Designing a minibinder against a sigma-54 factor interaction domain-containing protein

The target is a bacterial sigma-54 factor interaction domain-containing protein, or possibly one domain of it. The site combines an extended strand with a neighbouring, largely hydrophobic helical face.

Target sequence: MPPLRERRDDIPLLAKHFLSHYCGKYGKREMLLTGDAMAALTAHEWRGNVRELRNLMERCALLATGVEVARAGLLAVWKGSGSPEGGETGPALDIRVPVSPERPDLKAAVRELERQLIRIALERTGGSRPKAAELLGISHPTLLYKAKEFGIEGG

Starting binder, 66 residues: DDEREKLYRKLKKALDEAGFTYYYIDFDDRTFYAYIDIKDLDLSKVRRAIIEMLKLVLKYRLEKRQ

In silico complex, binder last:
């Protein structure tokens, strides 16, 4: 069986399966892994393969509180050799875009994406709009226009 | 359904090939969800890749409604 790091697409499904199983075993309510937690699970090396993932989900079921397990909560219960690094934490896109079947709108989806990207680019550049535009691969005037449209002022 | 699953796998394959390693995507009938850690990634490449991903998702929704 290939290692989990070679079949990372399976990790979210396995994680959900194990977490649900252990929540049932321990009489806990169902818990949900948030997007940032799923990303951390997917990126991990899993040197202990499926066994390591299963053990982590059992710890989540036993030790985590609440109905959602975010990255911070996941890391709080994560122990053992090779500590969960999941790569460095940094700025991340957390996009929730309506794709209503009644009125799909690409422009609205792109606007929300660009709003989050502009905020992140400004954070990376300490508020420098010219450098933020360079990071995004757009012109400085375009960034200024979009930032005003989104209400993203220098503070 | 089978077309939704095909799109989901196409999206994940495209992100993997573009070099994203820390992400989670999902969608239902109303909402597209994406978490993407962009540590050290080129934001212009991220922007372009995500816009193309959004185009695929919305095109799928439009074609499915027809």
């Amino acid at each position: 069986m290939p290692p989990l790091r070679e079949r990372r697409d399976d990790i979210p499904l396995l994680a959900k399966h194990f977490l649900s199983h252990y929540c049932g075993k321990y009489g806990k309510r169902e818990m949900l892994l948030t997007g940032d937690a799923m990303a951390a699970l997917t990126a991990h090396e899993w040197r202990g393969n499926v066994r390591e993932l299963r053990n982590l989900m059992e710890r989540c079921a036993l030790l985590a509180t609440g109905v959602e397990v975010a990255r911070a909560g996941l890391l709080a219960v994560w122990k053992g050799s090779g500590s969960p690094e999941g790569g460095e934490t940094g700025p991340a896109l957390d996009i929730r875009v309506p794709v209503s079947p009644e009125r799909p709108d690409l422009k609205a989806a792109v606007r929300e994406l660009e709003r989050q990207l502009i905020r992140i680019a400004l954070e990376r550049t300490g508020g420098s709009r010219p450098k933020a535009a360079e990071l995004l691969g757009i012109s400085h005037p375009t960034l200024l226009y979009k930032a005003k449209e989104f209400g993203i002022e220098g503070g | 359904d089978d077309e939704r699953e095909k799109l989901y796998r196409k999206l994940k394959k495209a992100l993997d090939e573009a070099g994203f390693t820390y992400y989670y995507i999902d969608f239902d009938d109303r909402t597209f969800y994406a978490y993407i850690d962009i540590k050290d990634l080129d934001l212009s490449k991220v922007r372009r890749a995500i816009i193309e991903m959004l185009k695929l998702v919305l095109k799928y929704r439009l074609e499915k409604r027809q």

The binder's second strand pairs with target Leu93, Ile95 and Val97 through backbone hydrogen bonds. Its second helix lies across the helical face, from target Leu135 and Leu136 at one end to Leu106 at the other. Every structure and outcome here is computed, and none has been confirmed by experiment.

The first candidate swaps Tyr33 to Ile in the binder's second strand and is predicted to perform like the starting design. The tyrosine rests against target Arg96, whereas isoleucine only grazes target Ile95. The ring appears dispensable, but the swap is not kept.

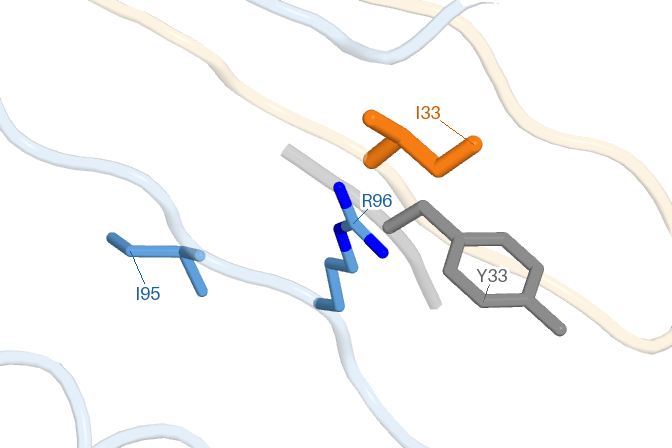
Tyr33 to Ile, with the old side chain gray, the new one orange, and target Ile95 and Arg96 blue. Dashes in these pictures mark polar contacts in a single prediction; the discussion ignores those that don't recur across predictions.

Built from the same start, the variant with Leu43 to Tyr, Leu54 to Lys and Arg61 to Asp is a far weaker predicted binder. Along the binder's second helix, Leu43 originally meets target Ala121, Arg124, Leu135 and Leu136, Leu54 meets target Ala109 and Leu113, and Arg61 meets target Val99. The variant cannot be placed reliably. Extra bulk and new charges plausibly suit these surfaces poorly.

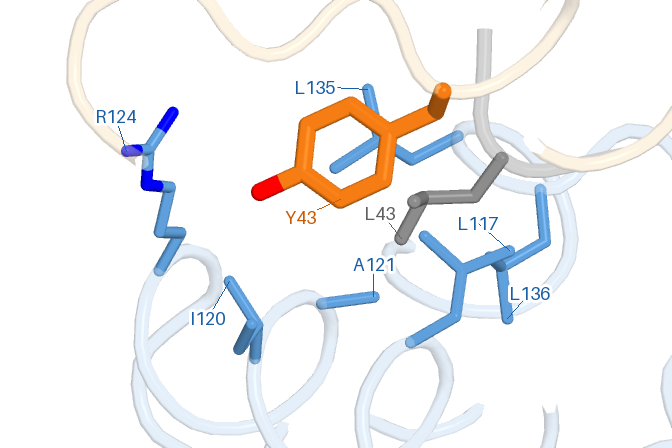
Leu43 to Tyr among target Ala121, Arg124, Leu135 and Leu136.

The model says Asp42 to Leu, in the loop before that helix, weakens the interface. Aspartate brushes target Leu135, and leucine only skims target Leu135 through Gly137. Binder Tyr22 and Tyr24 lose contacts elsewhere, but nothing local explains the decline.

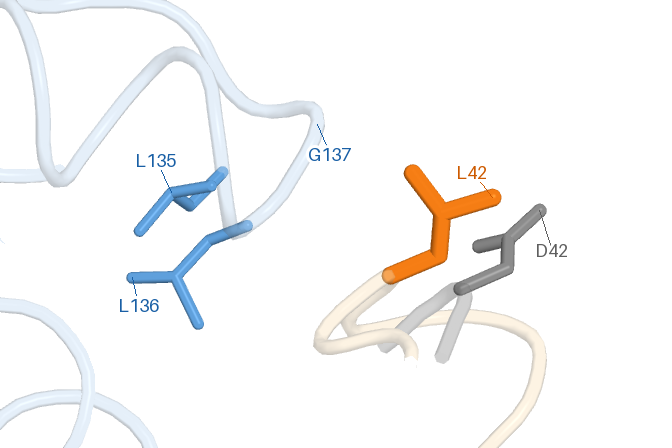
Asp42 to Leu beside target Leu135, Leu136 and Gly137.

The binder bearing Phe32 to Met, Ile36 to Arg and Ile38 to Val is predicted to fall far short of the start. Originally, Phe32 and Ile36 pair with the backbone of target Val97 and Leu93, while Ile38, just past the strand, touches target Leu93 and Ile120. No dependable pose remains, perhaps because the swaps together unsettle the pairing.

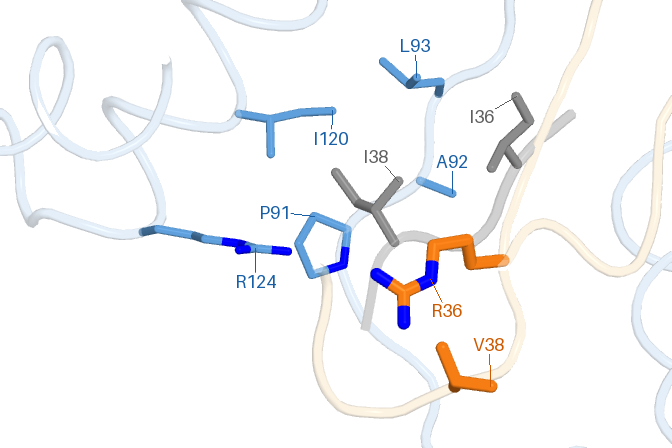
Ile38 to Val and Ile36 to Arg near target Pro91, Leu93, Ile120 and Arg124.

Combining Leu43 to Ala with Leu54 to Asn gives a much weaker binder in the prediction. The model finds no convincing arrangement for the complex. Both swaps remove hydrophobic surface that lay against the target's helices, which is the likely cost.

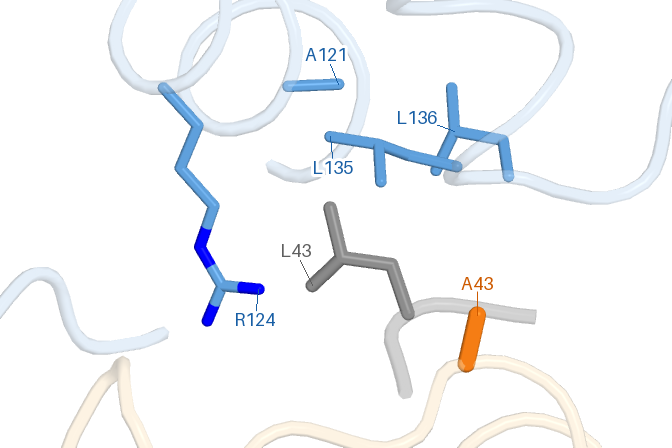
Leu43 to Ala facing target Ala121, Arg124, Leu135 and Leu136.

According to the model, Leu43 to Asp alone greatly weakens the interface. This single swap is enough to lose a reliable pose. A carboxylate is probably costly to bury beside target Leu135 and Leu136, and nearby target Arg124 apparently cannot compensate.

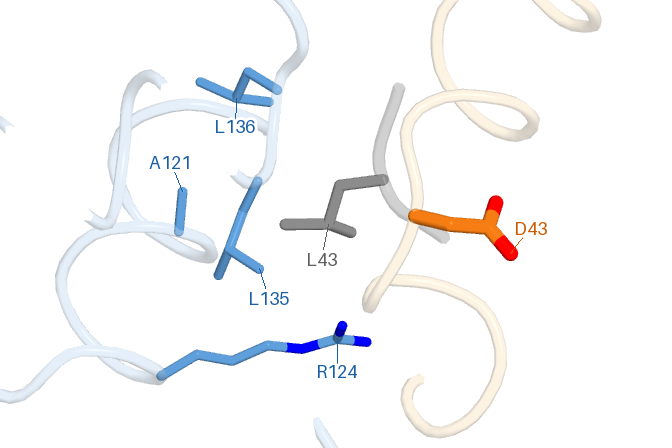
Leu43 to Asp with target Ala121, Arg124, Leu135 and Leu136.

The candidate carrying Tyr22 to Leu, Leu58 to Met and Leu62 to Val is computed to underperform the start by a wide margin. In the start, binder Tyr22, in a loop, covers target Ala39, Ala40 and Ala43. On the binder's helix, Leu58 meets target Val99 and Leu106, and Leu62 target Pro104. All stay hydrophobic, so shape may matter, but the pose is too uncertain to say where.

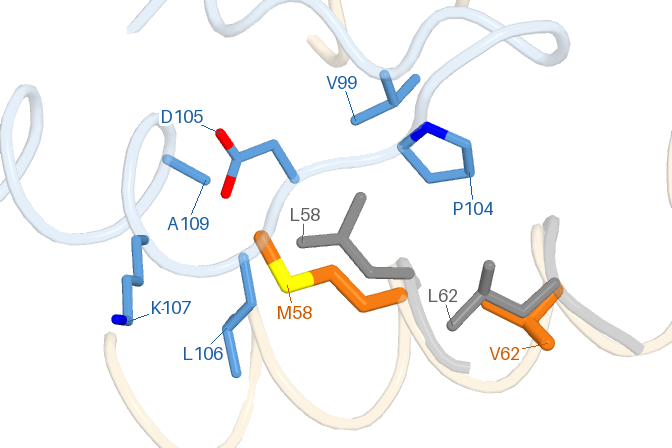
Leu58 to Met and Leu62 to Val near target Val99, Pro104 and Leu106.

The Thr31 to Asp variant is predicted to bind neither more strongly nor more weakly than the start. On the binder's second strand, aspartate keeps threonine's contact with target Arg96 and adds a salt bridge to it. Such a bridge competes with water, which may be why it earns nothing here. The swap is not kept.

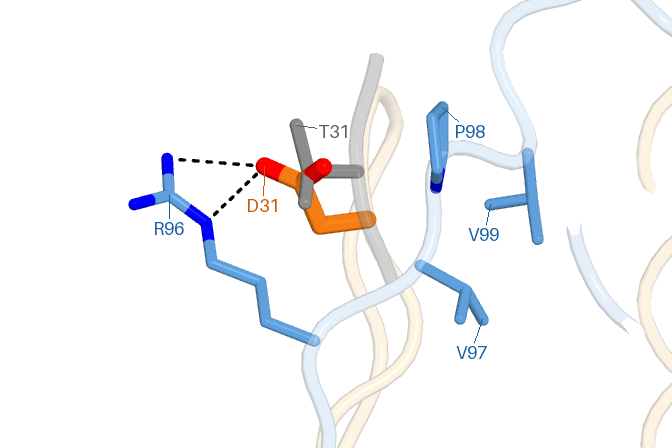
Thr31 to Asp alongside target Arg96 through Val99.

The model says Tyr22 to Phe with Asp29 to Ala sharply weakens the interface. These loop swaps remove a hydroxyl near the target's alanines and a charge that only skirts target Val99 through Pro101. The variant has no trustworthy pose, and the old contacts do not explain so large an effect.

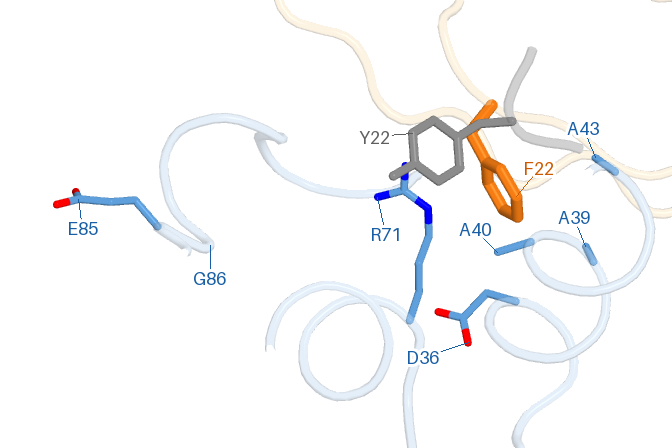
Tyr22 to Phe beside target Ala39, Ala40 and Ala43.

The binder bearing Leu58 to Phe and Arg61 to Gln is predicted to outperform the start. Where leucine touches target Val99 and Leu106, phenylalanine lies against target Asp105, Leu106 and Ala109. Glutamine keeps only a trace of arginine's contact with target Val99. The broader ring may fill this end of the site better, though neither swap is tested alone. This becomes the best design so far.

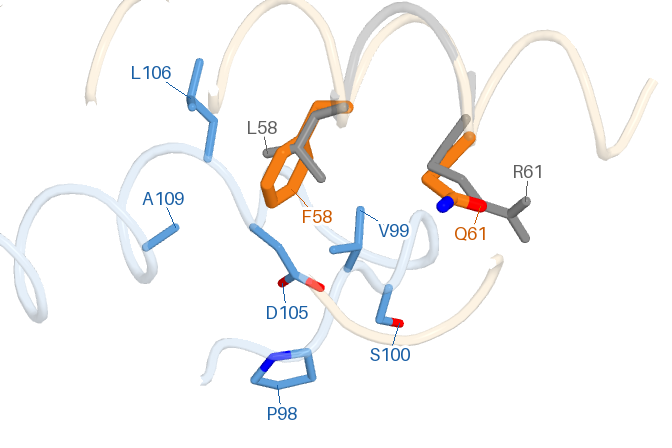
Leu58 to Phe and Arg61 to Gln with target Val99, Asp105, Leu106 and Ala109.

Built from that design, the Tyr33 to Glu variant is about equally strong in the prediction. The pose shifts, but glutamate leans on target Arg96 as tyrosine does, without forming a salt bridge. The position again looks tolerant, and tyrosine stays.

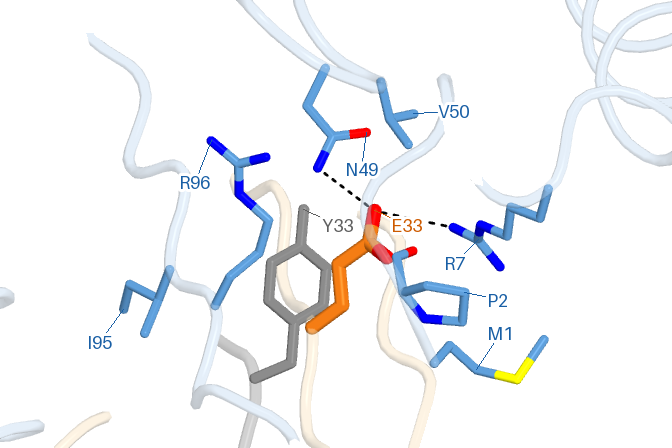
Tyr33 to Glu near target Ile95 and Arg96.

In the model, Asp37 to Tyr, at the end of the binder's second strand, strengthens the interface. Both side chains only brush target Pro91 and Ala92, with tyrosine also just reaching target Glu45. Nearby, binder Leu41 settles against target Arg124 and Leu135, and binder Leu43 gains a backbone hydrogen bond to target Leu135, while contacts with target Ile120 are lost. The benefit may therefore be indirect. The swap is carried forward.

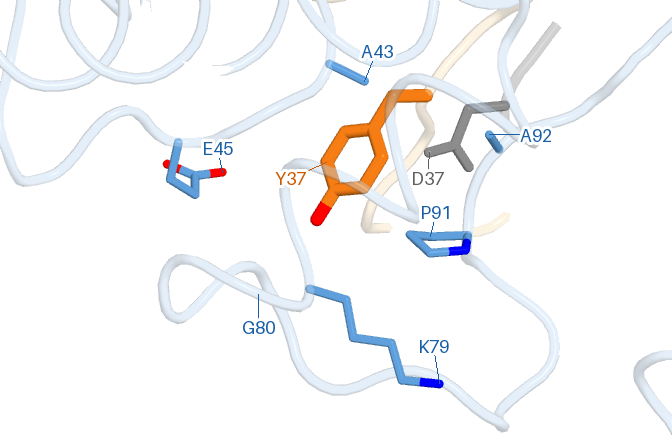
Asp37 to Tyr near target Glu45, Pro91 and Ala92.

The candidate with Thr31 to Val, Phe32 to Leu and Tyr33 to Glu is computed to outperform the best design so far. Valine keeps the contact with target Arg96, and leucine keeps the backbone bond to target Val97. Glutamate now forms a salt bridge with target Arg96, despite sitting near the like charge of target Asp94, and binder Phe27 comes to rest on target Val99. Since glutamate alone was neutral in the earlier design, it cannot take sole credit. All three swaps are kept.

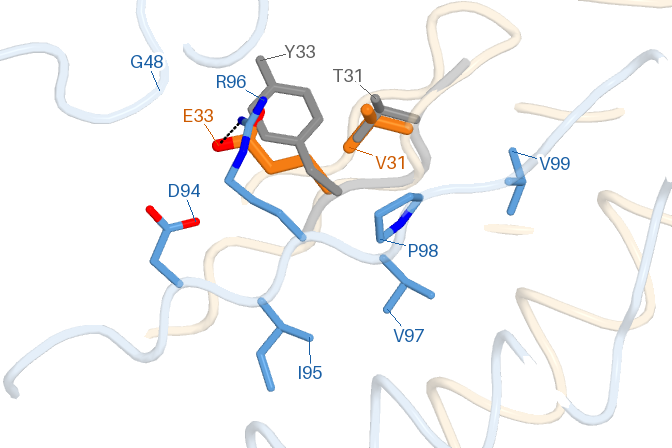
Tyr33 to Glu and Thr31 to Val along target Asp94 through Val99.

Made from this new design, the variant with Glu5 to Asn, Asp29 to Phe and Ile36 to Trp is a far weaker predicted binder. Binder position 5, in the first helix, has no lasting target contact either way, and position 29 stays at the margin near target Val99. Tryptophan keeps the backbone bond to target Leu93 and adds packing there, but binder Phe27 loses target Val99 and binder Tyr35 loses target Ala92. The extra bulk may strain the fit, though these modest changes hardly explain so large a fall.

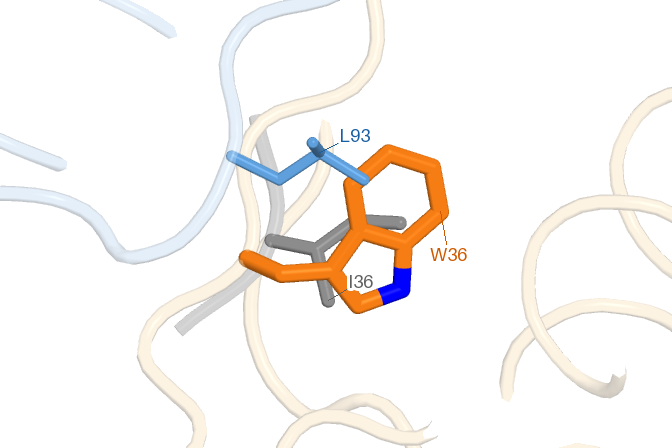
Ile36 to Trp beside target Leu93.

The model says Val46 to Phe, in the binder's second helix, weakens the interface. Valine touches target Leu93, and phenylalanine also reaches target Ile95 and Leu117, while binder Phe27 comes away from target Val99. The ring may act as a wedge, adding local contact at the expense of the overall fit.

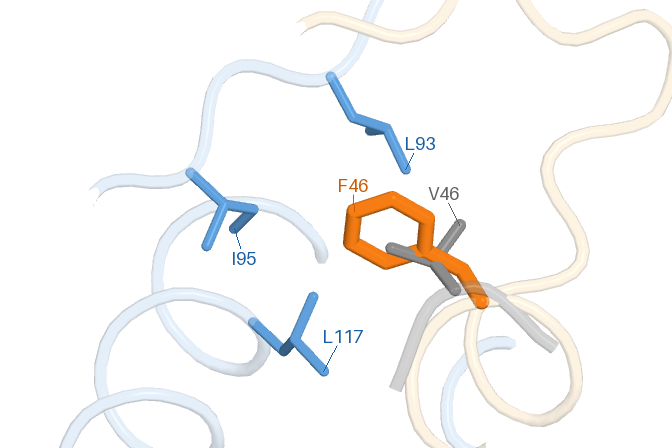
Val46 to Phe among target Leu93, Ile95 and Leu117.

The binder bearing Arg30 to Gly and Ser44 to Val is predicted to perform like the best design so far. In the loop before the second strand, glycine keeps arginine's backbone bond to target Val99, which needs no side chain. On the helix, valine loses serine's backbone bond to target Leu135. The pose shifts and binder Leu54 gains contact with target Val110 and Leu113, perhaps offsetting the losses. Neither swap is kept.

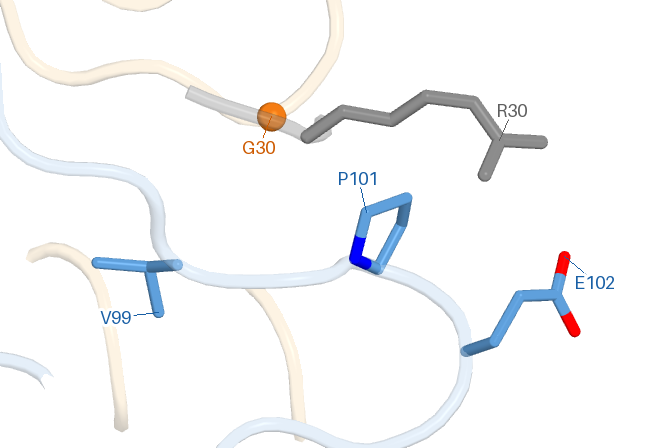
Arg30 to Gly near target Val99, Pro101 and Glu102.

With Leu32 to Phe, Tyr37 to Lys and Ile50 to Leu, the next candidate is predicted to bind more weakly than the best design so far. Phenylalanine adds contact with target Ile95, lysine trades tyrosine's packing on target Ala92 for hydrogen bonds to the backbone of target Glu88 and Gly90, and helix position 50 still meets target Leu113. The binder shifts, parting its Phe27 from target Val99 and its Val31 from target Arg96. Those losses may outweigh the gains, but no single swap can be blamed.

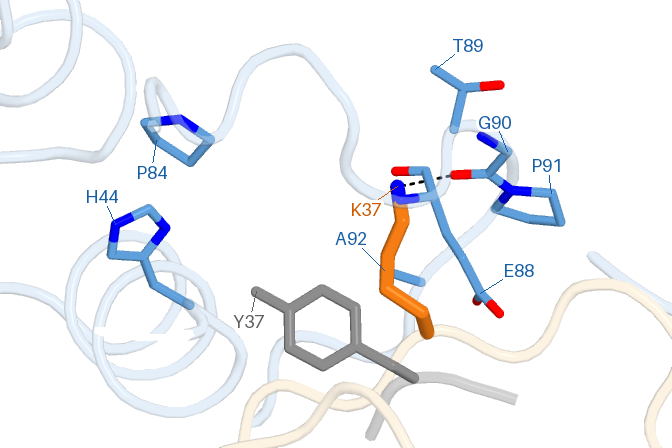
Tyr37 to Lys beside target Glu88 through Ala92.

According to the model, Tyr24 to Leu with Leu32 to Phe weakens the interface. In this design, position 24 in the binder's first strand has no lasting target contact before or after, and position 32 keeps its backbone bond to target Val97. Again the pose shifts and binder Phe27 leaves target Val99. Both candidates that restore Phe32 decline, which hints that leucine fits better without proving it.

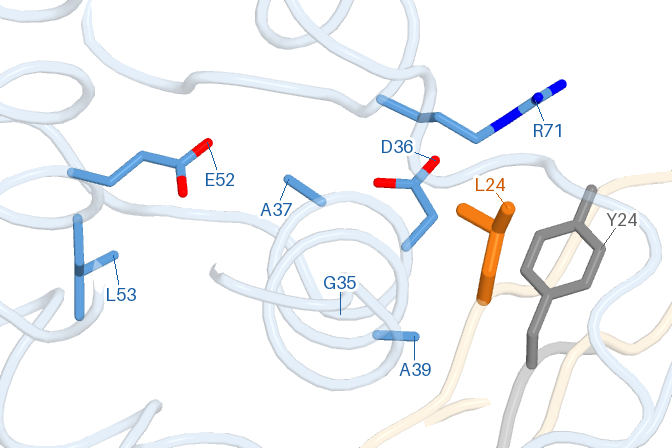
Tyr24 to Leu with target Gly35, Asp36 and Ala39.

The best design overall carries Thr31 to Val, Phe32 to Leu, Tyr33 to Glu, Asp37 to Tyr, Leu58 to Phe and Arg61 to Gln. It is predicted to bind far better than the start, and its interface is modelled with confidence.

Final binder sequence: DDEREKLYRKLKKALDEAGFTYYYIDFDDRVLEAYIYIKDLDLSKVRRAIIEMLKLVFKYQLEKRQ

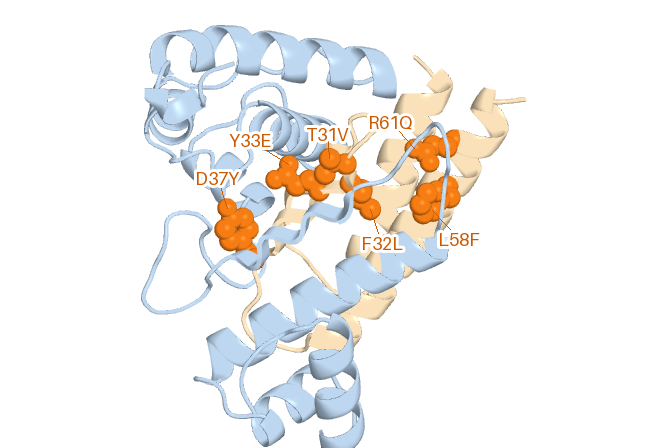
The final complex, with the target pale blue, the binder pale orange and the changed side chains as orange spheres.

The predictions favor a binder that pairs its backbone with target Leu93 through Val99, using positions 30, 32, 34 and 36, and lays a hydrophobic helix across the adjoining face. Along the strand, they favor Val31, Leu32 and Glu33 as a set, with the acid beside target Arg96, and tyrosine at 37 near target Ala92. On the helix, Leu43 looks like an anchor against target Ala121, Leu135 and Leu136, since every candidate that replaces it fares far worse. Aliphatic side chains at binder positions 46, 50, 51 and 54 cover the middle of the site, binder Arg47 pairs with target Glu114, and binder Phe58, introduced together with Gln61, fills the end around target Leu106 and Ala109.

The predictions argue against an acid at binder position 43 and a large ring at 46. Less certainly, because those swaps came with others, they also disfavor polar residues at 54 and bulky ones at 36. Extra contacts do not by themselves improve a design here, and the favored side chains appear to be those that let strand and helix sit on the target together.